The target is a two-component transcriptional regulator of the winged helix family.

Target sequence: MRSLCRRTGGGAPVVLRCGDVELDGTRRQASRGGVLLTLTPKEFLVLERLMTTPGTPVSRQELIEHAWDEMADPASNVLDVVVAQLRRKLREPRVIHTVRGTGYVISG

Starting binder sequence: SNEDLIKTFALYFFFNLLAEKGIKASDFDDDGLFDKAEELSLEVFKKLAKEESYKIGIKIAANDFLKQFSKEDIPNPKEFLDEVYKIIEQ

Predicted starting complex, target first:
């Protein structure tokens, strides 16, 4: 019963955490294990949506709509290559996983 | 960077080739298989780039790839295209 998107009553926090991955929506910065990640805007937006619901798969359509708000083609391969780049930047252990027929999930 | 961007494009091109055969990127539900596809994609891209019959398709794919990204995602799109064209001409 724990909300990962809200911890205090002073207004909604814009910092998301999943395991050792941290994402600051206001500064548009992400880190893993305290080490800052250099993400492109598309990489950041995909990571952000995944971290909003850790442990819960996010559909390809929803990820595309979040990061490519002018284009929503769930058959497009562009999401998958952005995820590949995210995986390389996040390093090991792997935290973003493929969910066949659905999309992707982040778990820490 | 240019190396990372070329690797990302090679994977994009590789998935486009698979799509022509009815294979979707989402069919790779094993992270190990996804990693293997990523490793093979660069090698396949470089081999096919030497084949005359693939050069126009690679150029088209490179321009389509760029259309998916803003200037903030890929600040130097001409540098990317120049690198792709260099690989084709080798």
């Amino acid at each position: 019963m724990r909300s990962l998107c809200r911890r205090t009553g002073g207004g909604a926090p814009v910092v998301l955490r999943c395991g050792d991955v941290e994402l600051d929506g206001t500064r548009r910065q992400a880190s893993r294990g305290g080490v800052l990640l250099t993400l492109t805007p598309k990489e950041f937006l995909v990571l952000e949506r995944l971290m909003t619901t850790p442990g819960t798969p996010v559909s390809r359509q929803e990820l595309i709509e979040h990061a490519w708000d002018e284009m929503a083609d769930p058959a497009s391969n562009v999401l998958d290559v952005v995820v590949a780049q995210l995986r390389r930047k996040l390093r090991e252990p792997r935290v973003i996983h493929t969910v066949r027929g659905t999309g992707y999930v982040i778990s820490g | 960077s240019n190396e990372d961007l070329i690797k990302t494009f090679a994977l994009y091109f590789f998935f486009n080739l698979l799509a022509e055969k009815g294979i979707k990127a989402s069919d790779f539900d094993d992270d190990g298989l996804f990693d293997k596809a990523e490793e093979l994609s660069l090698e396949v891209f470089k081999k096919l780039a030497k084949e005359e019959s693939y050069k126009i398709g690679i150029k088209i794919a490179a321009n389509d790839f760029l259309k998916q990204f803003s200037k903030e995602d890929i600040p130097n799109p001409k540098e990317f295209l120049d690198e792709v064209y260099k690989i084709i001409e080798q």

All structures and binding effects described here are computed predictions, not measurements.

## Design 1: D4E

In the presence of D4E, predicted binding to the target appears essentially unaffected. Binder D4, in helix 1, only grazes target Q85 and R88, and the longer glutamate grazes Q85 alone. The swap keeps the negative charge, forms no firm contact and is not retained.

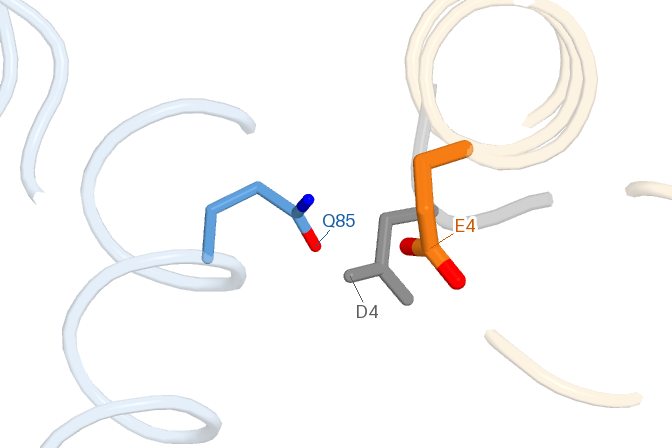
D4E near target Q85, with the old side chain in gray, the new one in orange and the target in blue. The close-ups each come from a single predicted structure, whose polar contacts are dashed; a bond that most other predictions lack is treated as absent in the text.

## Design 2: S26Y and Q68H

With S26Y and Q68H together, binding is expected to increase relative to the starting binder. Binder loop residue S26 only skims target R60, R100 and G101, whereas Y26 rests against R60 and G101 and forms a backbone-to-backbone hydrogen bond with G101. In binder helix 3, H68 keeps the glutamine's backbone hydrogen bond to target W68 and its contact with V78, but leaves M71. Binder Y12 also gains contact with target V81. This comparison cannot apportion the benefit between the swaps, and both are carried forward.

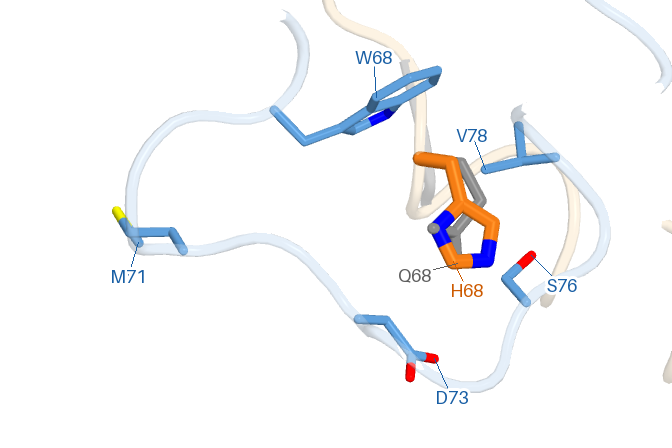
Q68H with target W68, M71, D73, S76 and V78.

## Design 3: D4E

On this new background, D4E yields a binder predicted to grip the target about as firmly as the best design so far. The glutamate again stays at the fringe, this time brushing target R88. Binder E38 gains contact with target A84, while binder D29 no longer lies against target R100. D4 is kept.

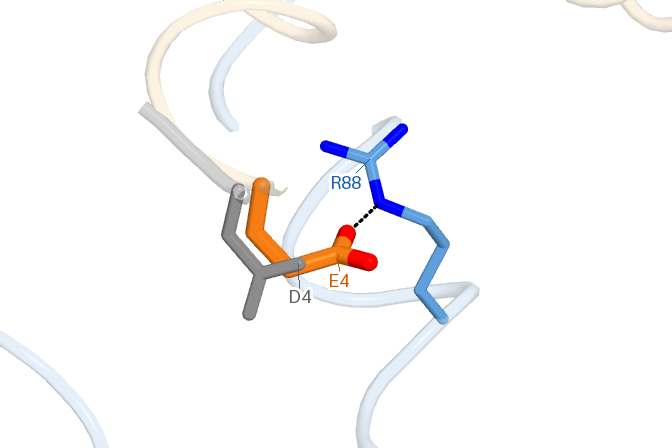
D4E beside target R88.

## Design 4: D73Y

For the D73Y variant, the computed verdict is a severely impaired binder. Binder loop residue D73 sits against target P41 and K42, hydrogen-bonding to the K42 backbone and forming a salt bridge with its side chain. Tyrosine trades all of this for contact with target T40, and binder T8, Y26 and D31 also lose interactions. A compact carboxylate seems to suit this site far better than a neutral ring, and D73 stays.

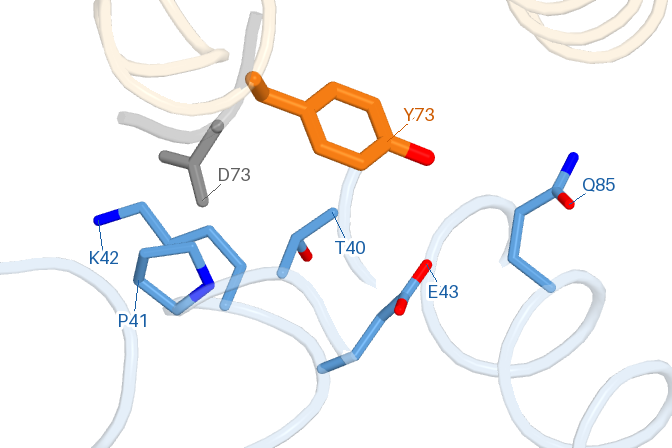
D73Y with target T40, P41, K42, E43 and Q85.

## Design 5: E72Y

Following E72Y, the modelled complex shows impaired binding. Glutamate and tyrosine at this binder loop position both lean on target P41, so the local contacts do not explain the decline. Elsewhere, the backbone hydrogen bond between binder Y26 and target G101 disappears. The swap is dropped.

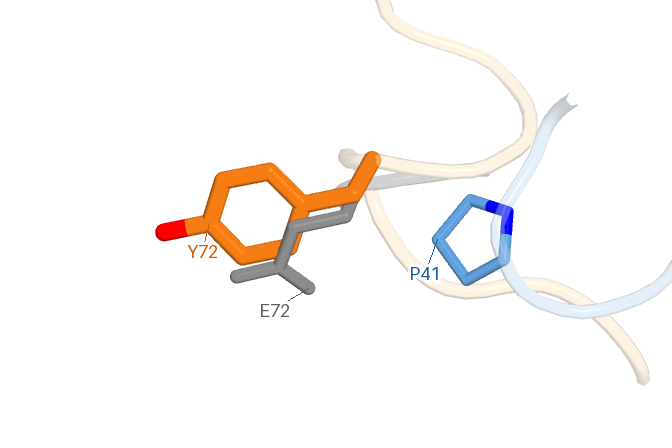
E72Y next to target P41.

## Design 6: F69W

Predicted binding under F69W is strongly impaired. Binder loop residue F69 nestles against target K42, V78 and V82, and tryptophan keeps K42 and V82 but loses V78. Hydrogen bonds from binder Y26 and D31 to the target backbone also vanish. The larger indole probably fits this largely nonpolar patch poorly and shifts the binder, so F69 is retained.

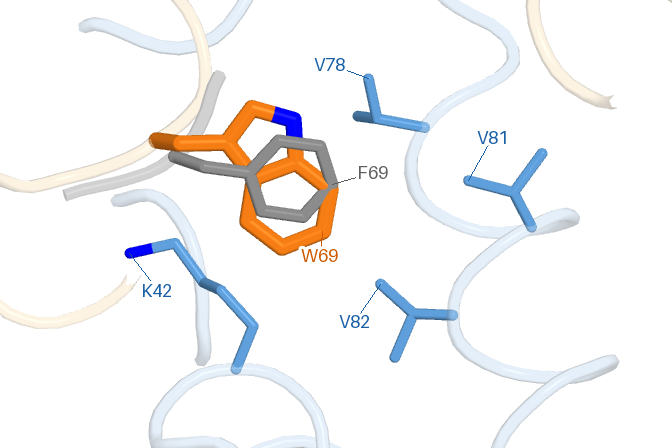
F69W among target K42, V78, V81 and V82.

## Design 7: Y12R

In the presence of Y12R, modelled binding appears diminished. Y12, in binder helix 1, covers target N77, V78 and V81. Arginine keeps V81 and hydrogen-bonds to the backbone of target S76, but gives up N77 and V78. Nearby, binder F15 loses its backbone hydrogen bond to target N77 and its contact with D80. The new polar link apparently cannot replace the ring's broad surface, and Y12 stays.

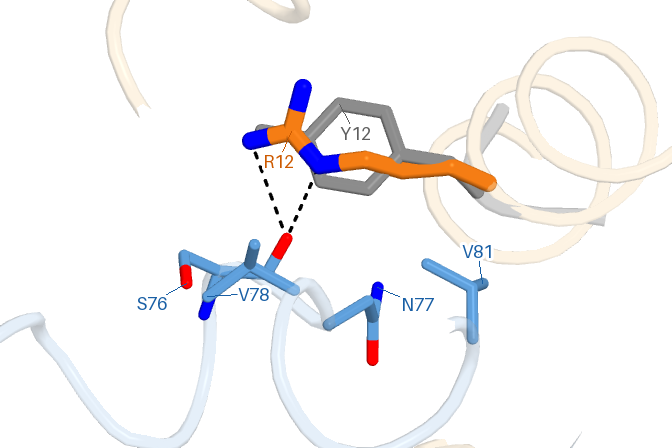
Y12R with target S76, N77, V78 and V81.

## Design 8: L11A

With L11A, binding is expected to decrease sharply relative to the best design so far. L11, in binder helix 1, makes hydrophobic contact with target V81, which alanine hardly reaches. Binder F34 picks up V81, but binder Y12 loses it and binder F15 loses target D80. Shortening the leucine seems to disturb the surrounding packing, and the swap is discarded.

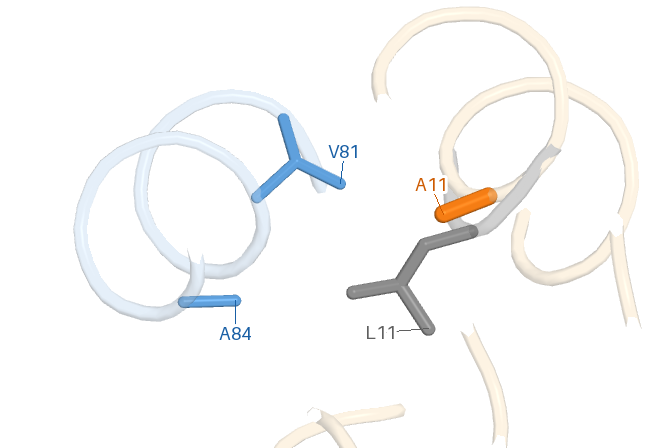
L11A near target V81 and A84.

## Design 9: D73I

D73I yields a binder predicted to grip the target far less firmly than the best design so far. No reliable bound arrangement emerges, so the new contacts cannot be described. Isoleucine's side chain can supply neither the salt bridge nor the hydrogen bond that aspartate makes with target K42, a plausible cause of the loss. D73 is kept.

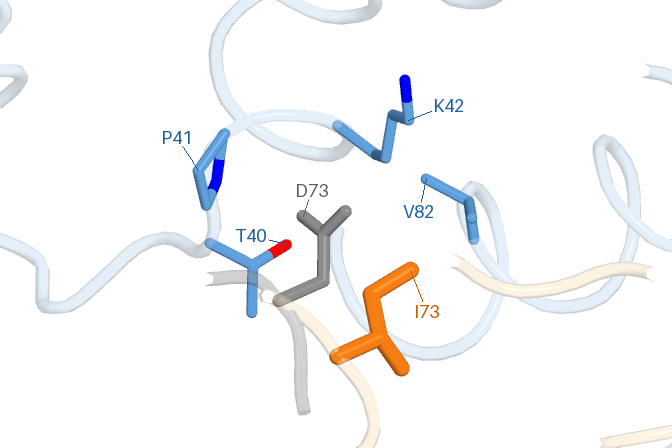
D73I with target T40, P41, K42 and V82.

## Design 10: F65L

For the F65L variant, the computed verdict is an impaired binder. F65, in binder helix 3, makes only glancing contact with target V81, and leucine has similarly faint contact with V78. These contacts explain little. Hydrogen bonds from binder Y26 to target G101 and from binder D31 to target T98 are lost, so the ring may support the binding surface indirectly. F65 remains.

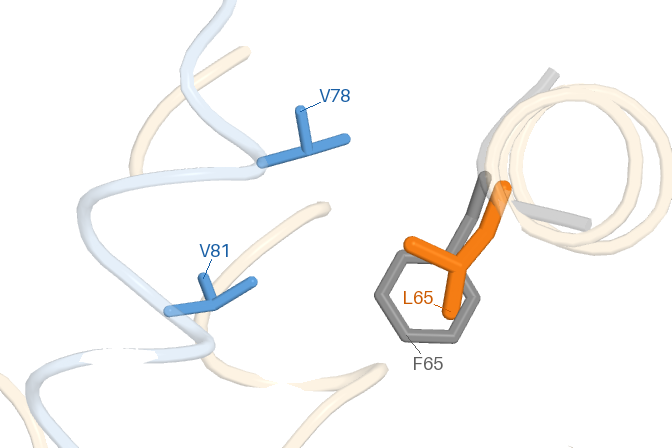
F65L near target V78 and V81.

## Design 11: F15Q

Following F15Q, the complex shows weaker predicted binding. F15, in binder helix 1, lies across target N77 and D80 and hydrogen-bonds to N77 through its backbone. Glutamine retains only the packing against N77. Binder F34 also loses target D80, and binder D31 loses its salt bridge to target R94. Even against polar residues, a flat ring seems to serve better than a flexible amide, and F15 stays.

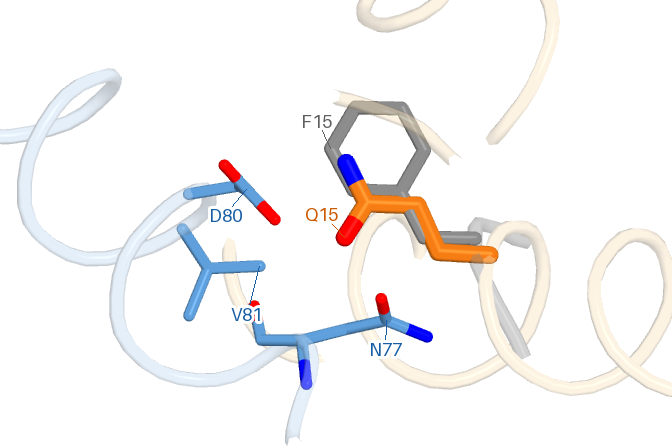
F15Q with target N77, D80 and V81.

## Design 12: E38D

Predicted binding under E38D is improved. In binder helix 2, either acid forms a salt bridge with target R88, but aspartate is one methylene shorter. Binder D27 gains a hydrogen bond to the backbone of target G101, and binder F34 meets target Y104. The shorter bridge may let the binder settle more favorably, although it brings binder K7 near the like charge of target R88. E38D is carried forward.

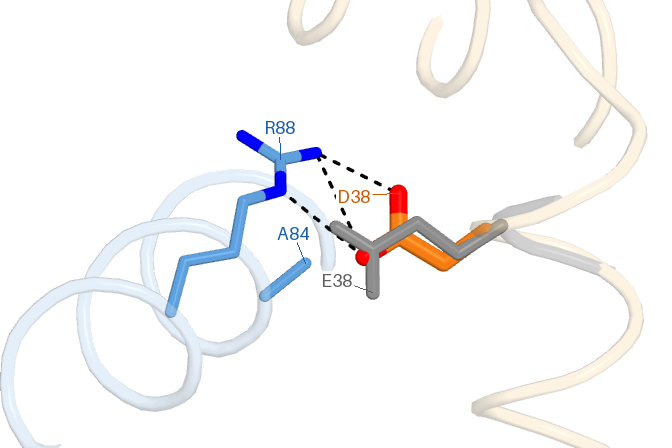
E38D beside target A84 and R88.

## Design 13: D73F

In the presence of D73F, computed binding appears greatly diminished. Phenylalanine touches target T40 and Q85 in place of P41 and K42, forfeiting the salt bridge and hydrogen bond, and binder F69 loses K42 as well. Together with the tyrosine and isoleucine variants, this suggests that added bulk cannot substitute for aspartate's polar hold on target K42. The swap is dropped.

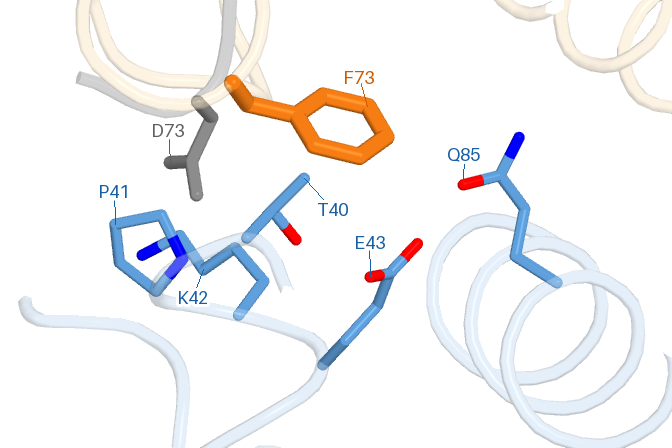
D73F with target T40, P41, K42, E43 and Q85.

## Design 14: L11G

With L11G, binding is expected to decrease relative to the best design so far. Glycine scarcely contacts target V81, and binder T8 loses its hydrogen bonds to target Q85 and R88. Binder D35 gains a salt bridge to target R87 and binder D38 reaches target A84, apparently without making up for the missing leucine. The penalty is milder than for alanine, although the backgrounds differ. L11 is retained.

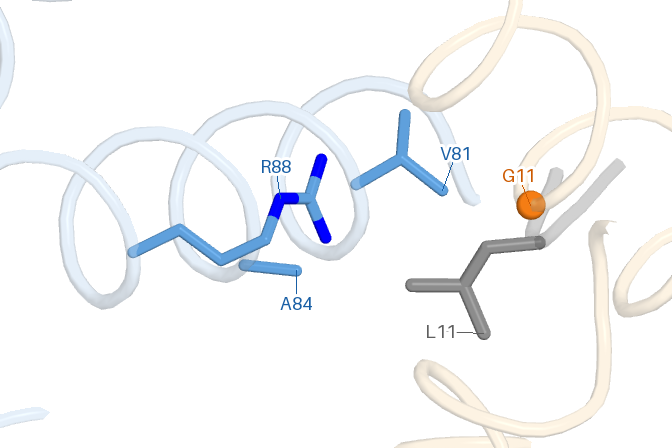
L11G near target V81, A84 and R88.

## Design 15: Y26S

Y26S yields a binder predicted to grip the target about as firmly as the best design so far. The restored serine still contacts target R60 and keeps the backbone hydrogen bond with G101, although binder D27 loses its own bond to that glycine. The ring thus seems dispensable here. This points to Q68H as the likelier source of the gain in design 2, with the caveat that E38D is now present. Y26 stays.

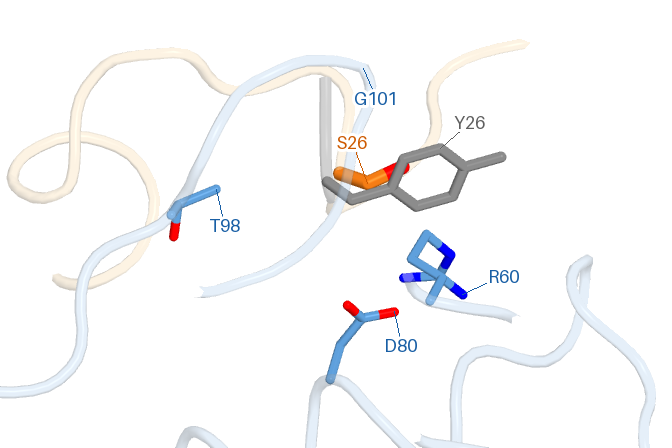
Y26S with target R60, D80, T98 and G101.

## Design 16: D31N

For the D31N variant, the computed verdict is a roughly equivalent binder. D31, in binder helix 2, forms salt bridges with target R87 and R94 and hydrogen bonds with H97 and T98. Asparagine, similar in shape but neutral, holds no persistent contact with the target, and binder F34 loses target Y104. The contacts do not explain why these losses cost so little. D31 is kept.

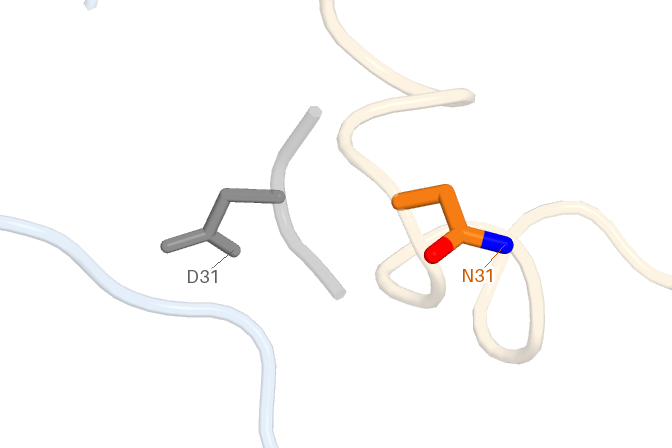
D31N, with the previous binder superimposed on the new pose and no target residue near enough to show.

## Design 17: D31V

Following D31V, the modelled complex shows impaired binding. Like asparagine, valine makes no lasting target contact. In this variant, binder Y26 and D27 also lose their hydrogen bonds to target G101, and binder F34 loses target R87. Since neutral asparagine is tolerated, the cost may come from valine's branched, nonpolar shape more than from the missing charge. The swap is discarded.

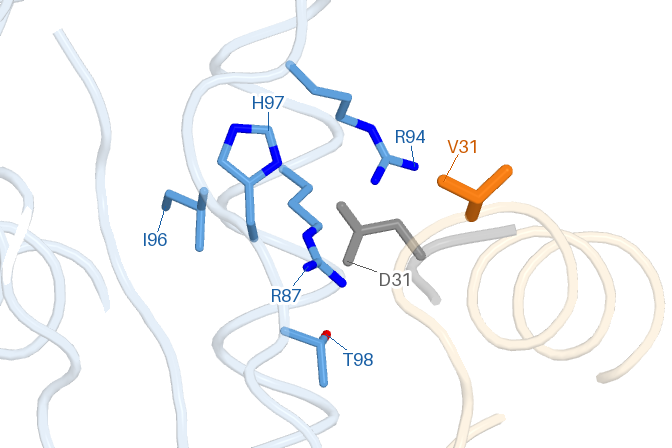
D31V with target R87, R94, I96, H97 and T98.

## Design 18: F69L

Predicted binding under F69L is strongly impaired. Leucine only brushes target K42 and V78 and no longer reaches V82, while binder T8 gains packing against target Q85. With both the smaller leucine and the larger tryptophan faring badly, this patch appears to need the size and shape of phenylalanine as well as its hydrophobicity. F69 remains.

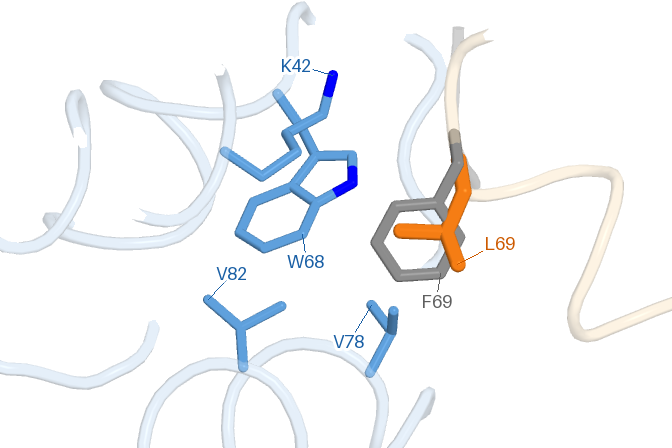
F69L among target K42, W68, V78 and V82.

## Design 19: D29I

In the presence of D29I, predicted binding appears enhanced. This binder loop position gives up its salt bridge to target R100 and instead hydrogen-bonds through its backbone to target T98. The backbone of binder D31 gains hydrogen bonds to target R87 and T98, and binder F34 reaches target V83. In exchange, binder A25 leaves target D80, binder D27 loses its bond to target G101, and binder D31 loses its salt bridge to target R94. Because the new hydrogen bonds use the main chain, isoleucine probably acts by reseating the loop. D29I is carried forward.

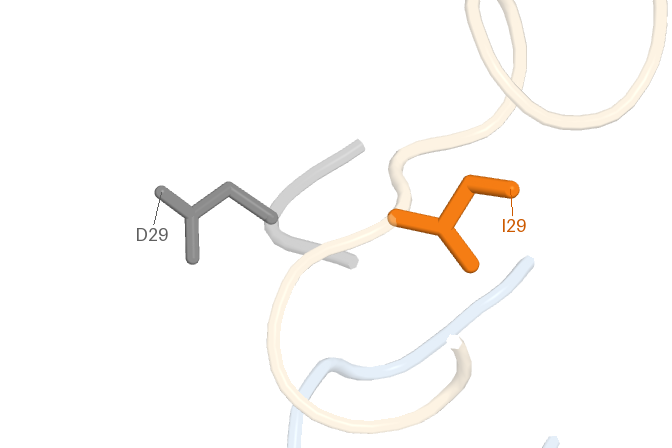
D29I, with the previous binder superimposed on the new pose and no target residue near enough to show.

## Final design and target preferences

The best design overall is design 19, which carries S26Y, D29I, E38D and Q68H. It is predicted to bind far better than the starting binder, and its interface is modelled with confidence.

Final binder sequence: SNEDLIKTFALYFFFNLLAEKGIKAYDFIDDGLFDKADELSLEVFKKLAKEESYKIGIKIAANDFLKHFSKEDIPNPKEFLDEVYKIIEQ

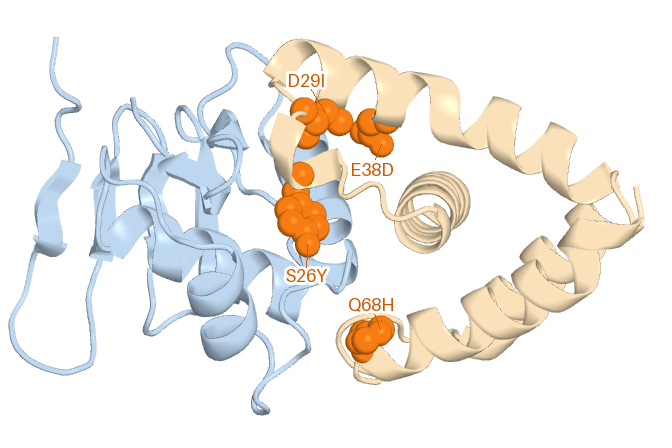
The final complex, with the target in pale blue, the binder in pale orange and the side chains that differ from the start as orange spheres.

The predictions favor a binder that covers the target helix around N77, V78, V81 and V82 with closely fitting nonpolar and aromatic side chains: leucine at binder position 11, tyrosine at 12, and phenylalanine at 15 and 69. They strongly favor aspartate at binder position 73, where it engages both the charge and the backbone of target K42. Binder F65 and E72 are also worth keeping, although their direct contacts do not show why.

Along the target's arginine-rich surface, aspartate is favored over glutamate at binder position 38, opposite target R88. Not every salt bridge is needed, however. Binder position 31 accepts aspartate or asparagine, and position 29 does better with isoleucine, accompanied by backbone hydrogen bonding to target T98. Binder position 26 can bond to the backbone of target G101 as either tyrosine or serine, histidine at 68 is probably helpful, and either acid serves at 4.

The predictions disfavor shrinking binder L11, resizing F69, replacing the rings of Y12 or F15 with flexible polar side chains, placing valine at 31, or exchanging D73 for a bulky neutral residue.